# Antibody variants against a Peronosporaceae ABM domain protein

A tryptophan on a β-strand, with a glutamate and several hydrophobic side chains nearby, marks this site on the target, an ABM domain-containing protein from Peronosporaceae. The binder is an antibody Fv, numbered sequentially along each chain. Every structure and every gain, loss or tie here is computed, not measured.

Target: MVYTIVVNLHAKDGKDVEEQLRVKLAEASQTYSKDAGVIGWHPMQNTSDARKWTIIERYDQESSVVHHRENPEYKAFAGALIALLENGQESLDVHQFKEL

Starting design and first baseline: VH: QVQLVQSGAEVKKPGASVKVSCKASGYTNTKRYLHWVRQAPGQGLEWMGWIRESDGETNYAQKVQGRVTMTADTSTSTAYMDLRSLRSDDTAVYYCARLNVEYDELVWGQGTTVTVSS VL: DIVMTQTPLSLSVTPGQPASISCKSSQSQLSSVALLSYYWYLQKPGQPPQLLIYEVSERFSGVPDRFSGSGSGTDFTLKISRVEAEDVGIYYCMQLLNNVVTFGQGTKVEIK

Computed backbone of the complex, before any changes:
């Protein structure tokens, strides 16, 4: 059963923040897509609001999410990402789904 | 280092309303959400909801939905929690709390004792 | 709604002995991009709650190293290696998810 996580982000204003976020998310997508149990890790930018971003994370099972989070680089990436958000972790929400 | 100072203790009868204030002072490293939490005597902490001060959006816990209104006045750095149709089981200490941006810790007000009795 | 379940609800501890408090969340914070927002608070009599542990295991400034936090998924633990008289109070676990705060029921720690 595919386990999907949808993350919504609201970035700080500025082209420099947008560029940093684009680079970090693209790098994370390449890295995390290779982790065991990760079916896909797809960052996306909203077409109507350049400050809104969404990540679709798809895992082969719920336990694969836990294994991914135990990656020692996770905390460093999360911290760097959160620093680019309008109000840090308040501007990040996470929703969990089972795919039909 | 924000400090949250709340209004003084209140004694109310059942059916009345209470409005508790929470004023921020000192340096503010503002998170946009102000939370209200209450604690009945001898009981645990109960989250009541939040107000997002930037636009006044609110989210209320189901137990108090319909009886609570949270507001904020940014010009005075003061937030308010108005609880209506008071019952004896609303007797509690009411806290305001705000997340610190550096550590996501809750910074708590000193509490406001509300006693609801006949 | 998220439920945070603490066990035990009460502890009576001989001074100098260890204590352990468990907290289980009905919903884990599953994301590769969010910091884990699990906290431990101590409420001493007549005071508002004070922070002990944030991000599962990080001690807040000024908290003695006899306090430690651990956990993953939905299961979290606070340990006090040697309970002292000043540690008396009610301990709460807390989860922050999508700006919603959820507390455990509390664990009363007393000295026997």
């Amino acid at each position: 059963m595919v386990y999907t996580i949808v993350v919504n982000l609201h970035a700080k204003d500025g082209k420099d923040v947008e560029e940093q976020l684009r680079v970090k998310l693209a790098e994370a997508s390449q890295t995390y897509s290779k982790d065991a149990g990760v079916i896909g890790w797809h960052p996306m930018q909203n077409t109507s609001d350049a400050r809104k971003w969404t990540i679709i994370e798809r895992y082969d099972q719920e336990s694969s999410v836990v294994h991914h989070r135990e990656n020692p680089e996770y905390k460093a990436f999360a911290g760097a990402l959160i620093a680019l958000l309008e109000n840090g972790q308040e501007s990040l929400d996470v929703h969990q789904f089972k795919e039909l | 280092q924000v400090q949250l100072v709340q209004s003084g203790a209140e004694v109310k009868k059942p059916g009345a309303s209470v409005k508790v204030s929470c004023k921020a002072s000192g340096y503010t490293n503002t998170k946009r959400y102000l939370h209200w939490v209450r604690q009945a005597p001898g009981q645990g902490l109960e989250w009541m909801g939040w107000i997002r001060e930037s636009d006044g959006e609110t989210n209320y816990a189901q137990k108090v939905q319909g009886r609570v209104t949270m507001t904020a006045d940014t010009s005075t750095s003061t937030a308010y929690m108005d609880l209506r149709s008071l019952r004896s089981d609303d007797t509690a200490v009411y806290y305001c709390a705000r997340l610190n941006v550096e550590y996501d810790e809750l910074v708590w007000g000193q509490g406001t004792t509300v006693t609801v009795s006949s | 709604d998220i439920v945070m379940t603490q066990t035990p609800l009460s502890l009576s501890v001989t001074p100098g002995q260890p204590a352990s408090i468990s907290c289980k969340s009905s919903q884990s914070q599953l994301s590769s991009v969010a910091l884990l927002s699990y906290y431990w608070y101590l409420q001493k009599p007549g005071q508002p709650p004070q922070l002990l542990i944030y991000e599962v295991s990080e001690r807040f400034s000024g908290v003695p190293d006899r306090f430690s936090g651990s956990g993953s998924g939905t299961d979290f633990t606070l340990k006090i290696s040697r309970v002292e008289a000043e540690d008396v109070g009610i301990y709460y676990c807390m989860q922050l998810l999508n700006n919603v705060v959820t507390f455990g029921q509390g664990t009363k720690v007393e000295i026997k």

Trial 1. The edits are Y to K at heavy position 33 and N to I at light position 98. Heavy Y33 rests against target E90, while light N98 touches target D93 and hydrogen-bonds to the V94 backbone. The pair is predicted to destabilize the complex severely. No reliable pose emerges, so contacts cannot apportion the loss.

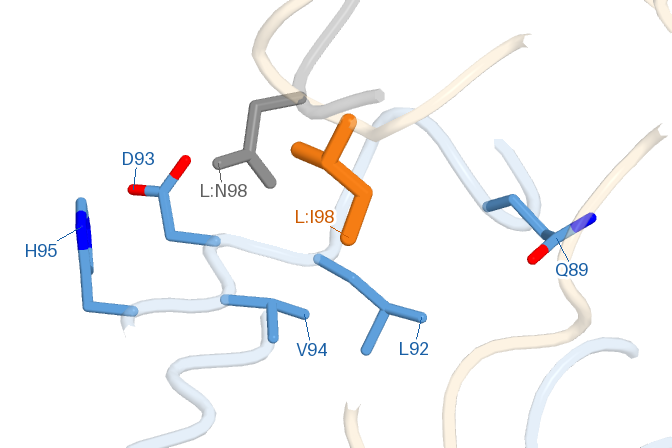
Light N to I at position 98 near target D93 and V94, with the old side chain gray, the new one orange and target residues blue. Dashes in these pictures mark polar contacts in a single prediction; the text follows the consensus of the predictions, so the two can differ.

Trial 2. The heavy chain takes T to Y at position 30 and R to H at position 32. T30 grazes target N87, and R32 lies against it. Predicted binding is essentially unchanged, and the baseline stays. Heavy H32 adds a hydrogen bond to target E90 without evident benefit, while heavy Y30 finds no lasting partner.

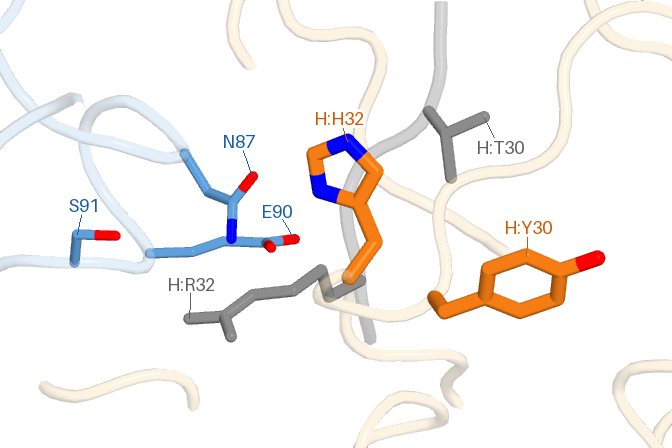
Heavy T to Y at position 30 and R to H at position 32, with target N87 and E90.

Trial 3. Heavy position 32, against target N87, goes from R to Q. This is predicted to boost binding and becomes the baseline. Q32 keeps that contact, and both it and the heavy Y33 backbone hydrogen-bond to target E90. Histidine brings similar bonds, so glutamine's extra packing against E90 may matter.

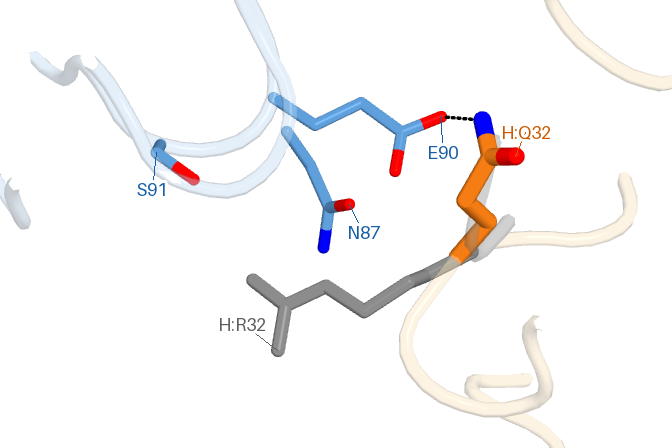
Heavy R to Q at position 32, with target N87 and E90.

Trial 4. K to T at heavy position 31 accompanies Q to K at light position 27. The old lysine skims target E86 and N87, the old glutamine target Q96. The computed effect is neutral, and neither is kept. Heavy T31 hydrogen-bonds to target E90 as heavy Q32 lets go, apparently an even trade. Light K27 makes no stable contact.

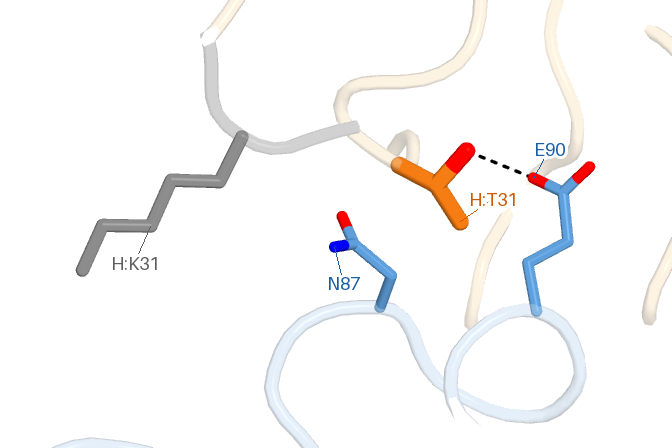
Heavy K to T at position 31, with target N87 and E90.

Trial 5. The light chain takes S to H at position 28, whose backbone bonds to target Q96, and N to L at position 98, beside target D93 and V94. The result is computed to be strongly unfavorable. Light H28 disengages, and light L98 touches target L92 and V94. Leucine's side chain cannot hydrogen-bond to the target backbone, a plausible cost.

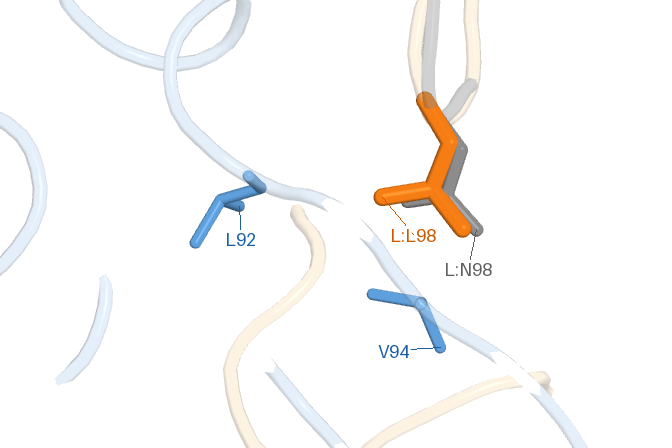
Light N to L at position 98, with target L92 and V94.

Trial 6. The edits are L to E at light position 30, which contacts target Y3, E62, V65 and Q96, and L to Q at light position 35, which brushes target R69. Predicted binding holds level, so the baseline stands. Light E30 lies against target V65 and V66, and light Q35 stays peripheral, suggesting neither leucine is essential.

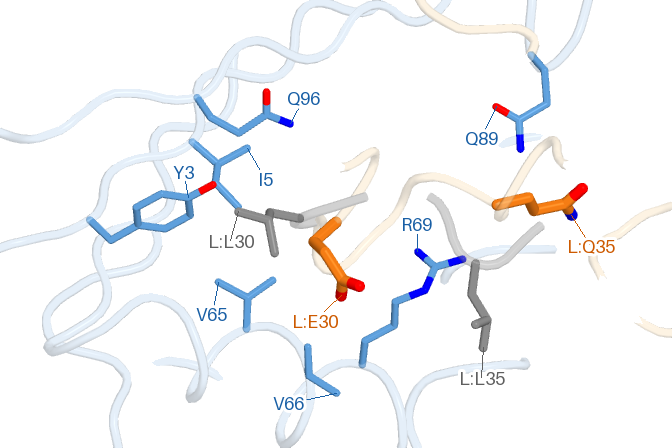
Light L to E at position 30 and L to Q at position 35, with target V65, V66 and R69.

Trial 7. Y to R at heavy position 33 joins S to Q at light position 37. The tyrosine holds target E90 through packing and a backbone bond; the serine hydrogen-bonds to target Q89. Together they are predicted to stabilize the complex, and both carry forward. Heavy R33 forms a salt bridge with E90, while light Q37 both bonds to and leans on Q89. Charge pairing, longer reach or both could be responsible.

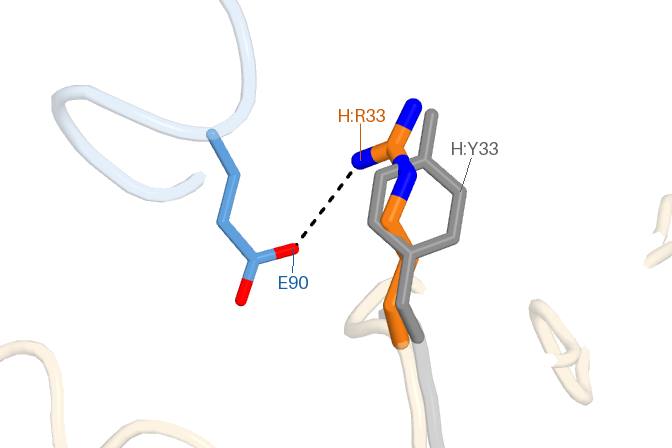
Heavy Y to R at position 33, with target E90.

Trial 8. The light chain takes L to E at position 36, which rests on target R69, and L to F at position 97, which has no consistent contact. The pair is computed to be favorable and enters the baseline. Light E36 forms a salt bridge with R69, and light F97 reaches target V94. Opposite charges and a larger hydrophobic surface both seem suitable, though their contributions are not separated.

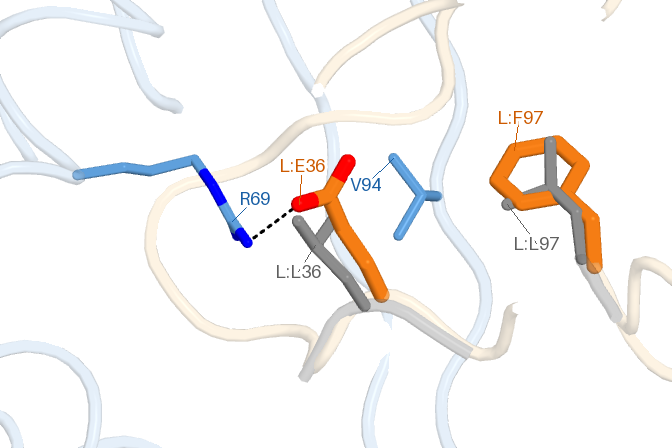
Light L to E at position 36 and L to F at position 97, with target R69 and V94.

Trial 9. R to K at heavy position 33, the salt-bridge partner of target E90, comes with A to D at light position 34, whose backbone bonds to target R69 and Y74. This is predicted to diminish binding. Heavy K33 loses the bridge, and light D34 displaces light E36 as the partner of R69. Either change could contribute.

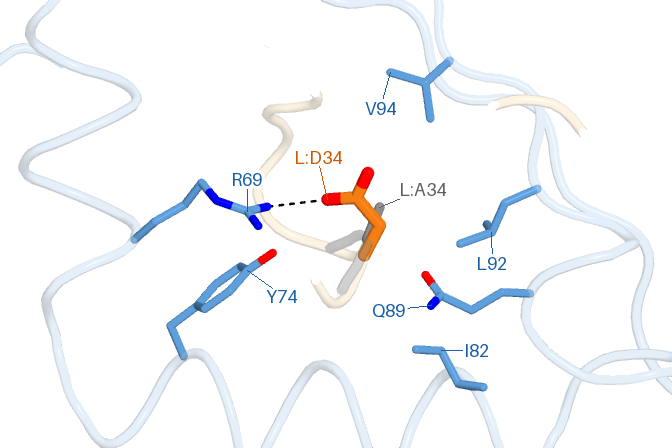
Light A to D at position 34, with target R69 and Y74.

Trial 10. Light position 32, hydrogen-bonded to target W41 and E57, goes from S to G. Computed stability hardly moves, and serine stays. Glycine retains the backbone bond to E57, so the hydroxyl appears dispensable.

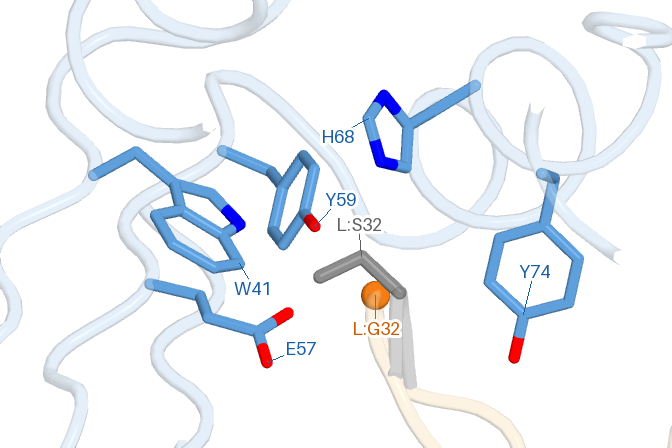
Light S to G at position 32, with target W41 and E57.

Trial 11. The light chain takes S to L at position 31, which contacts target I5, V94 and R69, and S to N at position 32, which bonds to target W41 and E57. The edits are predicted to destabilize the complex greatly. The pose shifts, taking light L31 to target E62, V65 and V66, and light N32 to target Q96. The larger pair probably cannot fit the original space.

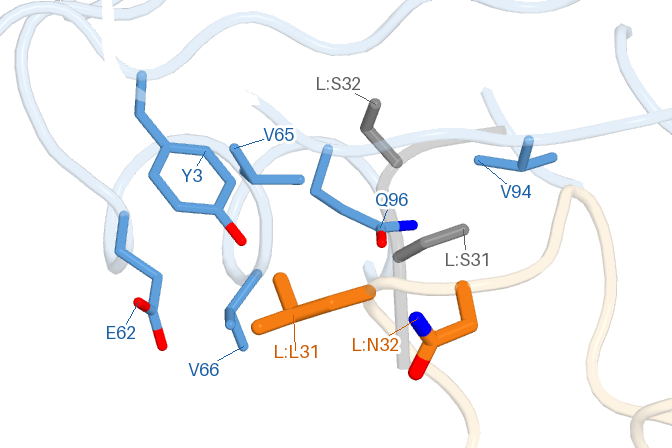
Light S to L at position 31 and S to N at position 32, with target E62, V65 and Q96.

Trial 12. K to E at heavy position 31, salt-bridged to target E86, is paired with N to I at light position 98, bonded to the target V94 backbone. Binding is predicted to diminish sharply. Heavy E31 bonds to target H10 instead, and light I98 touches V94 without a hydrogen bond. Charge reversal may hurt, but replacing light N98 is the link to trials 1 and 5.

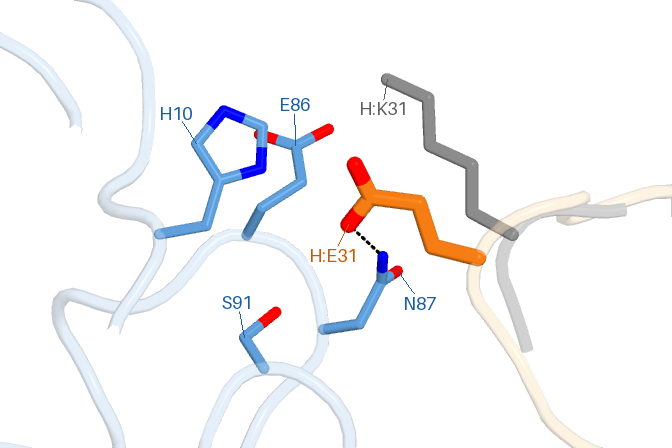
Heavy K to E at position 31, with target H10 and E86.

Trial 13. The edits are R to H at heavy position 33, bridged to target E90, and S to E at light position 31, against target I5 and V94. They are computed to be unfavorable. Heavy H33 keeps hydrogen bonds but no salt bridge, and light E31 approaches target E57, where like charges probably repel.

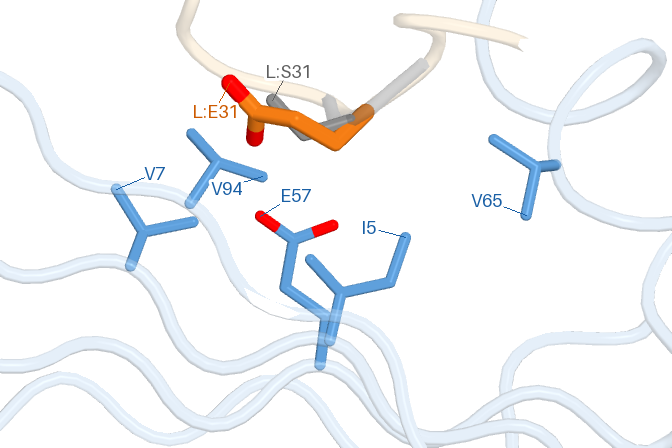
Light S to E at position 31, with target I5, E57 and V94.

Trial 14. Heavy position 32, touching target N87 and E90, returns from Q to R. Predicted binding is about equal, and glutamine remains. Arginine now engages E90 too, through packing and a salt bridge, so its disadvantage in trial 3 seems to depend on its surroundings.

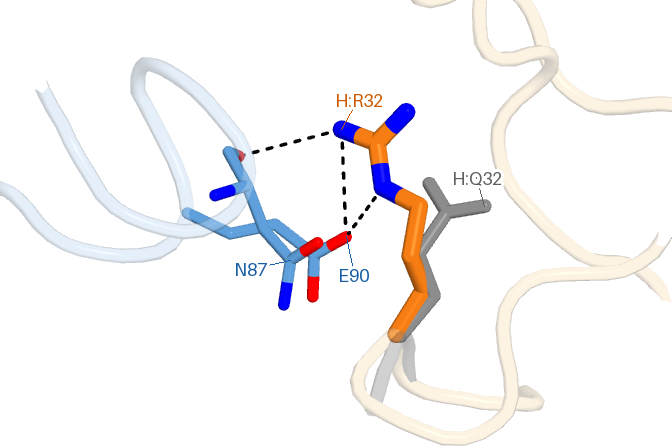
Heavy Q to R at position 32, with target N87 and E90.

Trial 15. V to F at heavy position 101, which grazes target N87 and E90, accompanies S to N at light position 28, backbone-bonded to target Q96. The pair is computed to be neutral and is set aside. Heavy F101 has no settled contact. Light N28 preserves the bond, which presumably does not require serine.

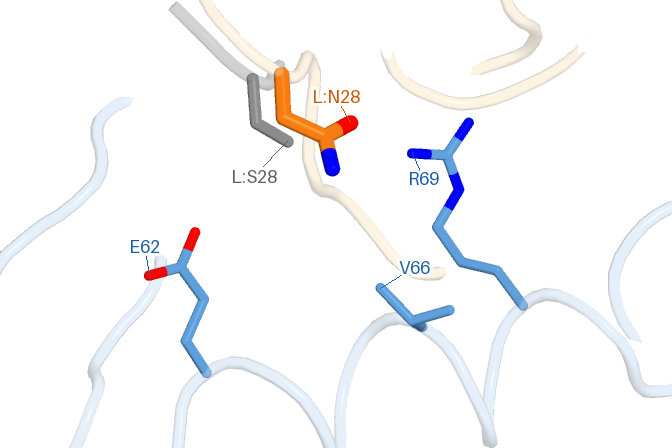
Light S to N at position 28, with target E62, V66 and R69.

Trial 16. The heavy chain takes N to H at position 29, bonded to target N87, and K to H at position 31, bridged to target E86. Predicted stability is much the same, and the baseline holds. Both interactions vanish, as does the bridge from heavy R33 to target E90. The contacts do not explain this tolerance, which cautions against crediting any one salt bridge.

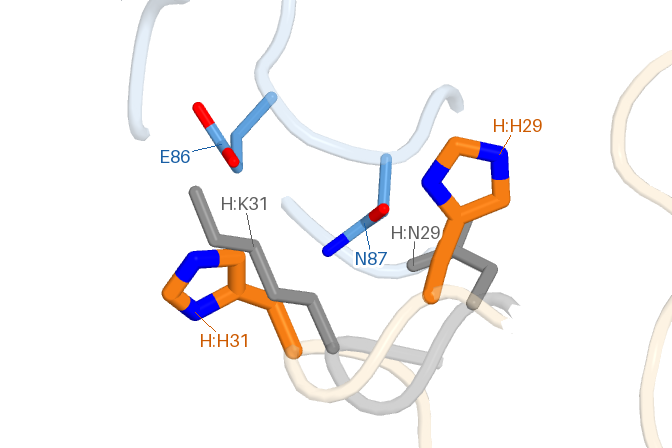
Heavy N to H at position 29 and K to H at position 31, with target E86 and N87.

Trial 17. The light chain takes S to E at position 31, against target I5 and V94, and N to S at position 98, beside target D93 and V94. The combination is computed to be highly unfavorable. In a shifted pose, light E31 sits near acidic target E62, and light S98 loses touch. Repulsion and insufficient reach may compound each other.

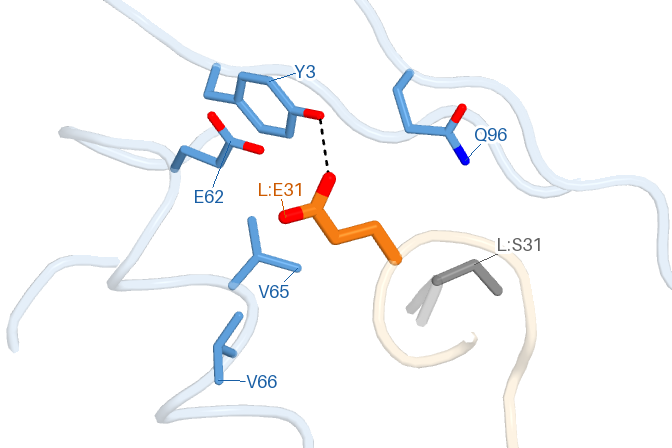
Light S to E at position 31, with target Y3, E62 and Q96.

Trial 18. Light position 33, nestled among target V7, W41, I55, F77 and L81, goes from V to R. This single edit is predicted to destabilize the complex severely. Arginine only skims target Y74, A78 and L92, and nearby backbone bonds to target Q96 disappear. The hydrophobic pocket likely cannot accommodate a long, charged side chain.

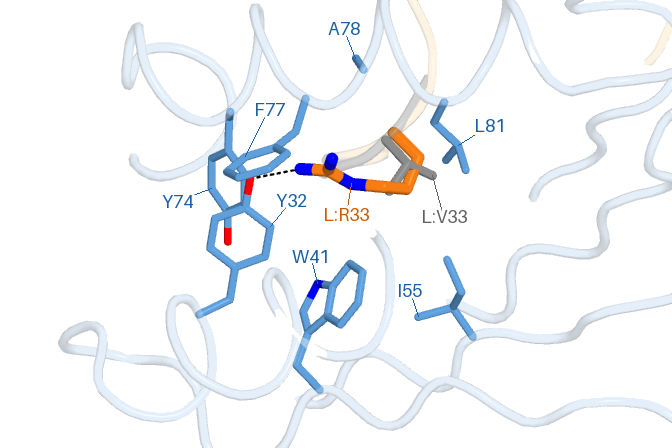
Light V to R at position 33, with target W41, I55, F77 and L81.

The best design is the baseline from trial 8, predicted to bind far better than the start, with a confidently modelled interface. It carries heavy Q32 and R33 and light E36, Q37 and F97.

Final design: VH: QVQLVQSGAEVKKPGASVKVSCKASGYTNTKQRLHWVRQAPGQGLEWMGWIRESDGETNYAQKVQGRVTMTADTSTSTAYMDLRSLRSDDTAVYYCARLNVEYDELVWGQGTTVTVSS VL: DIVMTQTPLSLSVTPGQPASISCKSSQSQLSSVALEQYYWYLQKPGQPPQLLIYEVSERFSGVPDRFSGSGSGTDFTLKISRVEAEDVGIYYCMQLFNNVVTFGQGTKVEIK

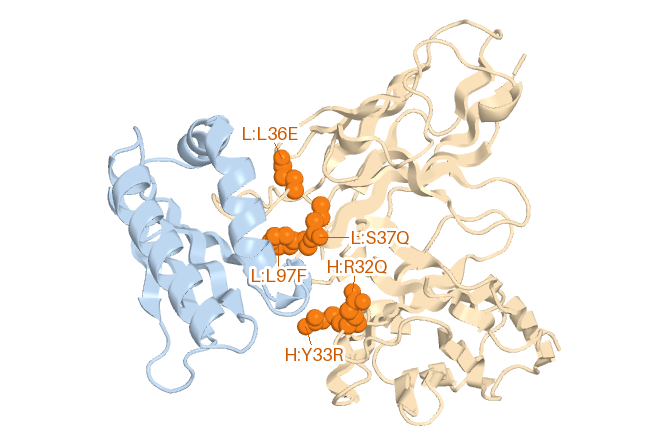
The whole final complex, target pale blue and binder pale orange, with side chains that differ from the start as orange spheres.

The predictions favor an interface carried mainly by the light chain. Light position 33 suits a compact hydrophobic residue in the pocket by target W41. Light positions 31 and 32 do best small, with glycine tolerated at 32. Light position 98 favors asparagine bonded to the target V94 backbone: every replacement accompanies a large predicted loss, though always alongside another edit.

Around this core, the predictions favor glutamate at light 36 facing target R69 together with phenylalanine at light 97 on target V94, and glutamine at light 37 on target Q89 together with arginine at heavy 33 facing target E90. Heavy 32 then accepts glutamine or arginine. They disfavor charge in the hydrophobic pocket, added bulk across light 31 and 32, and an acid at light 31 near the target's glutamates.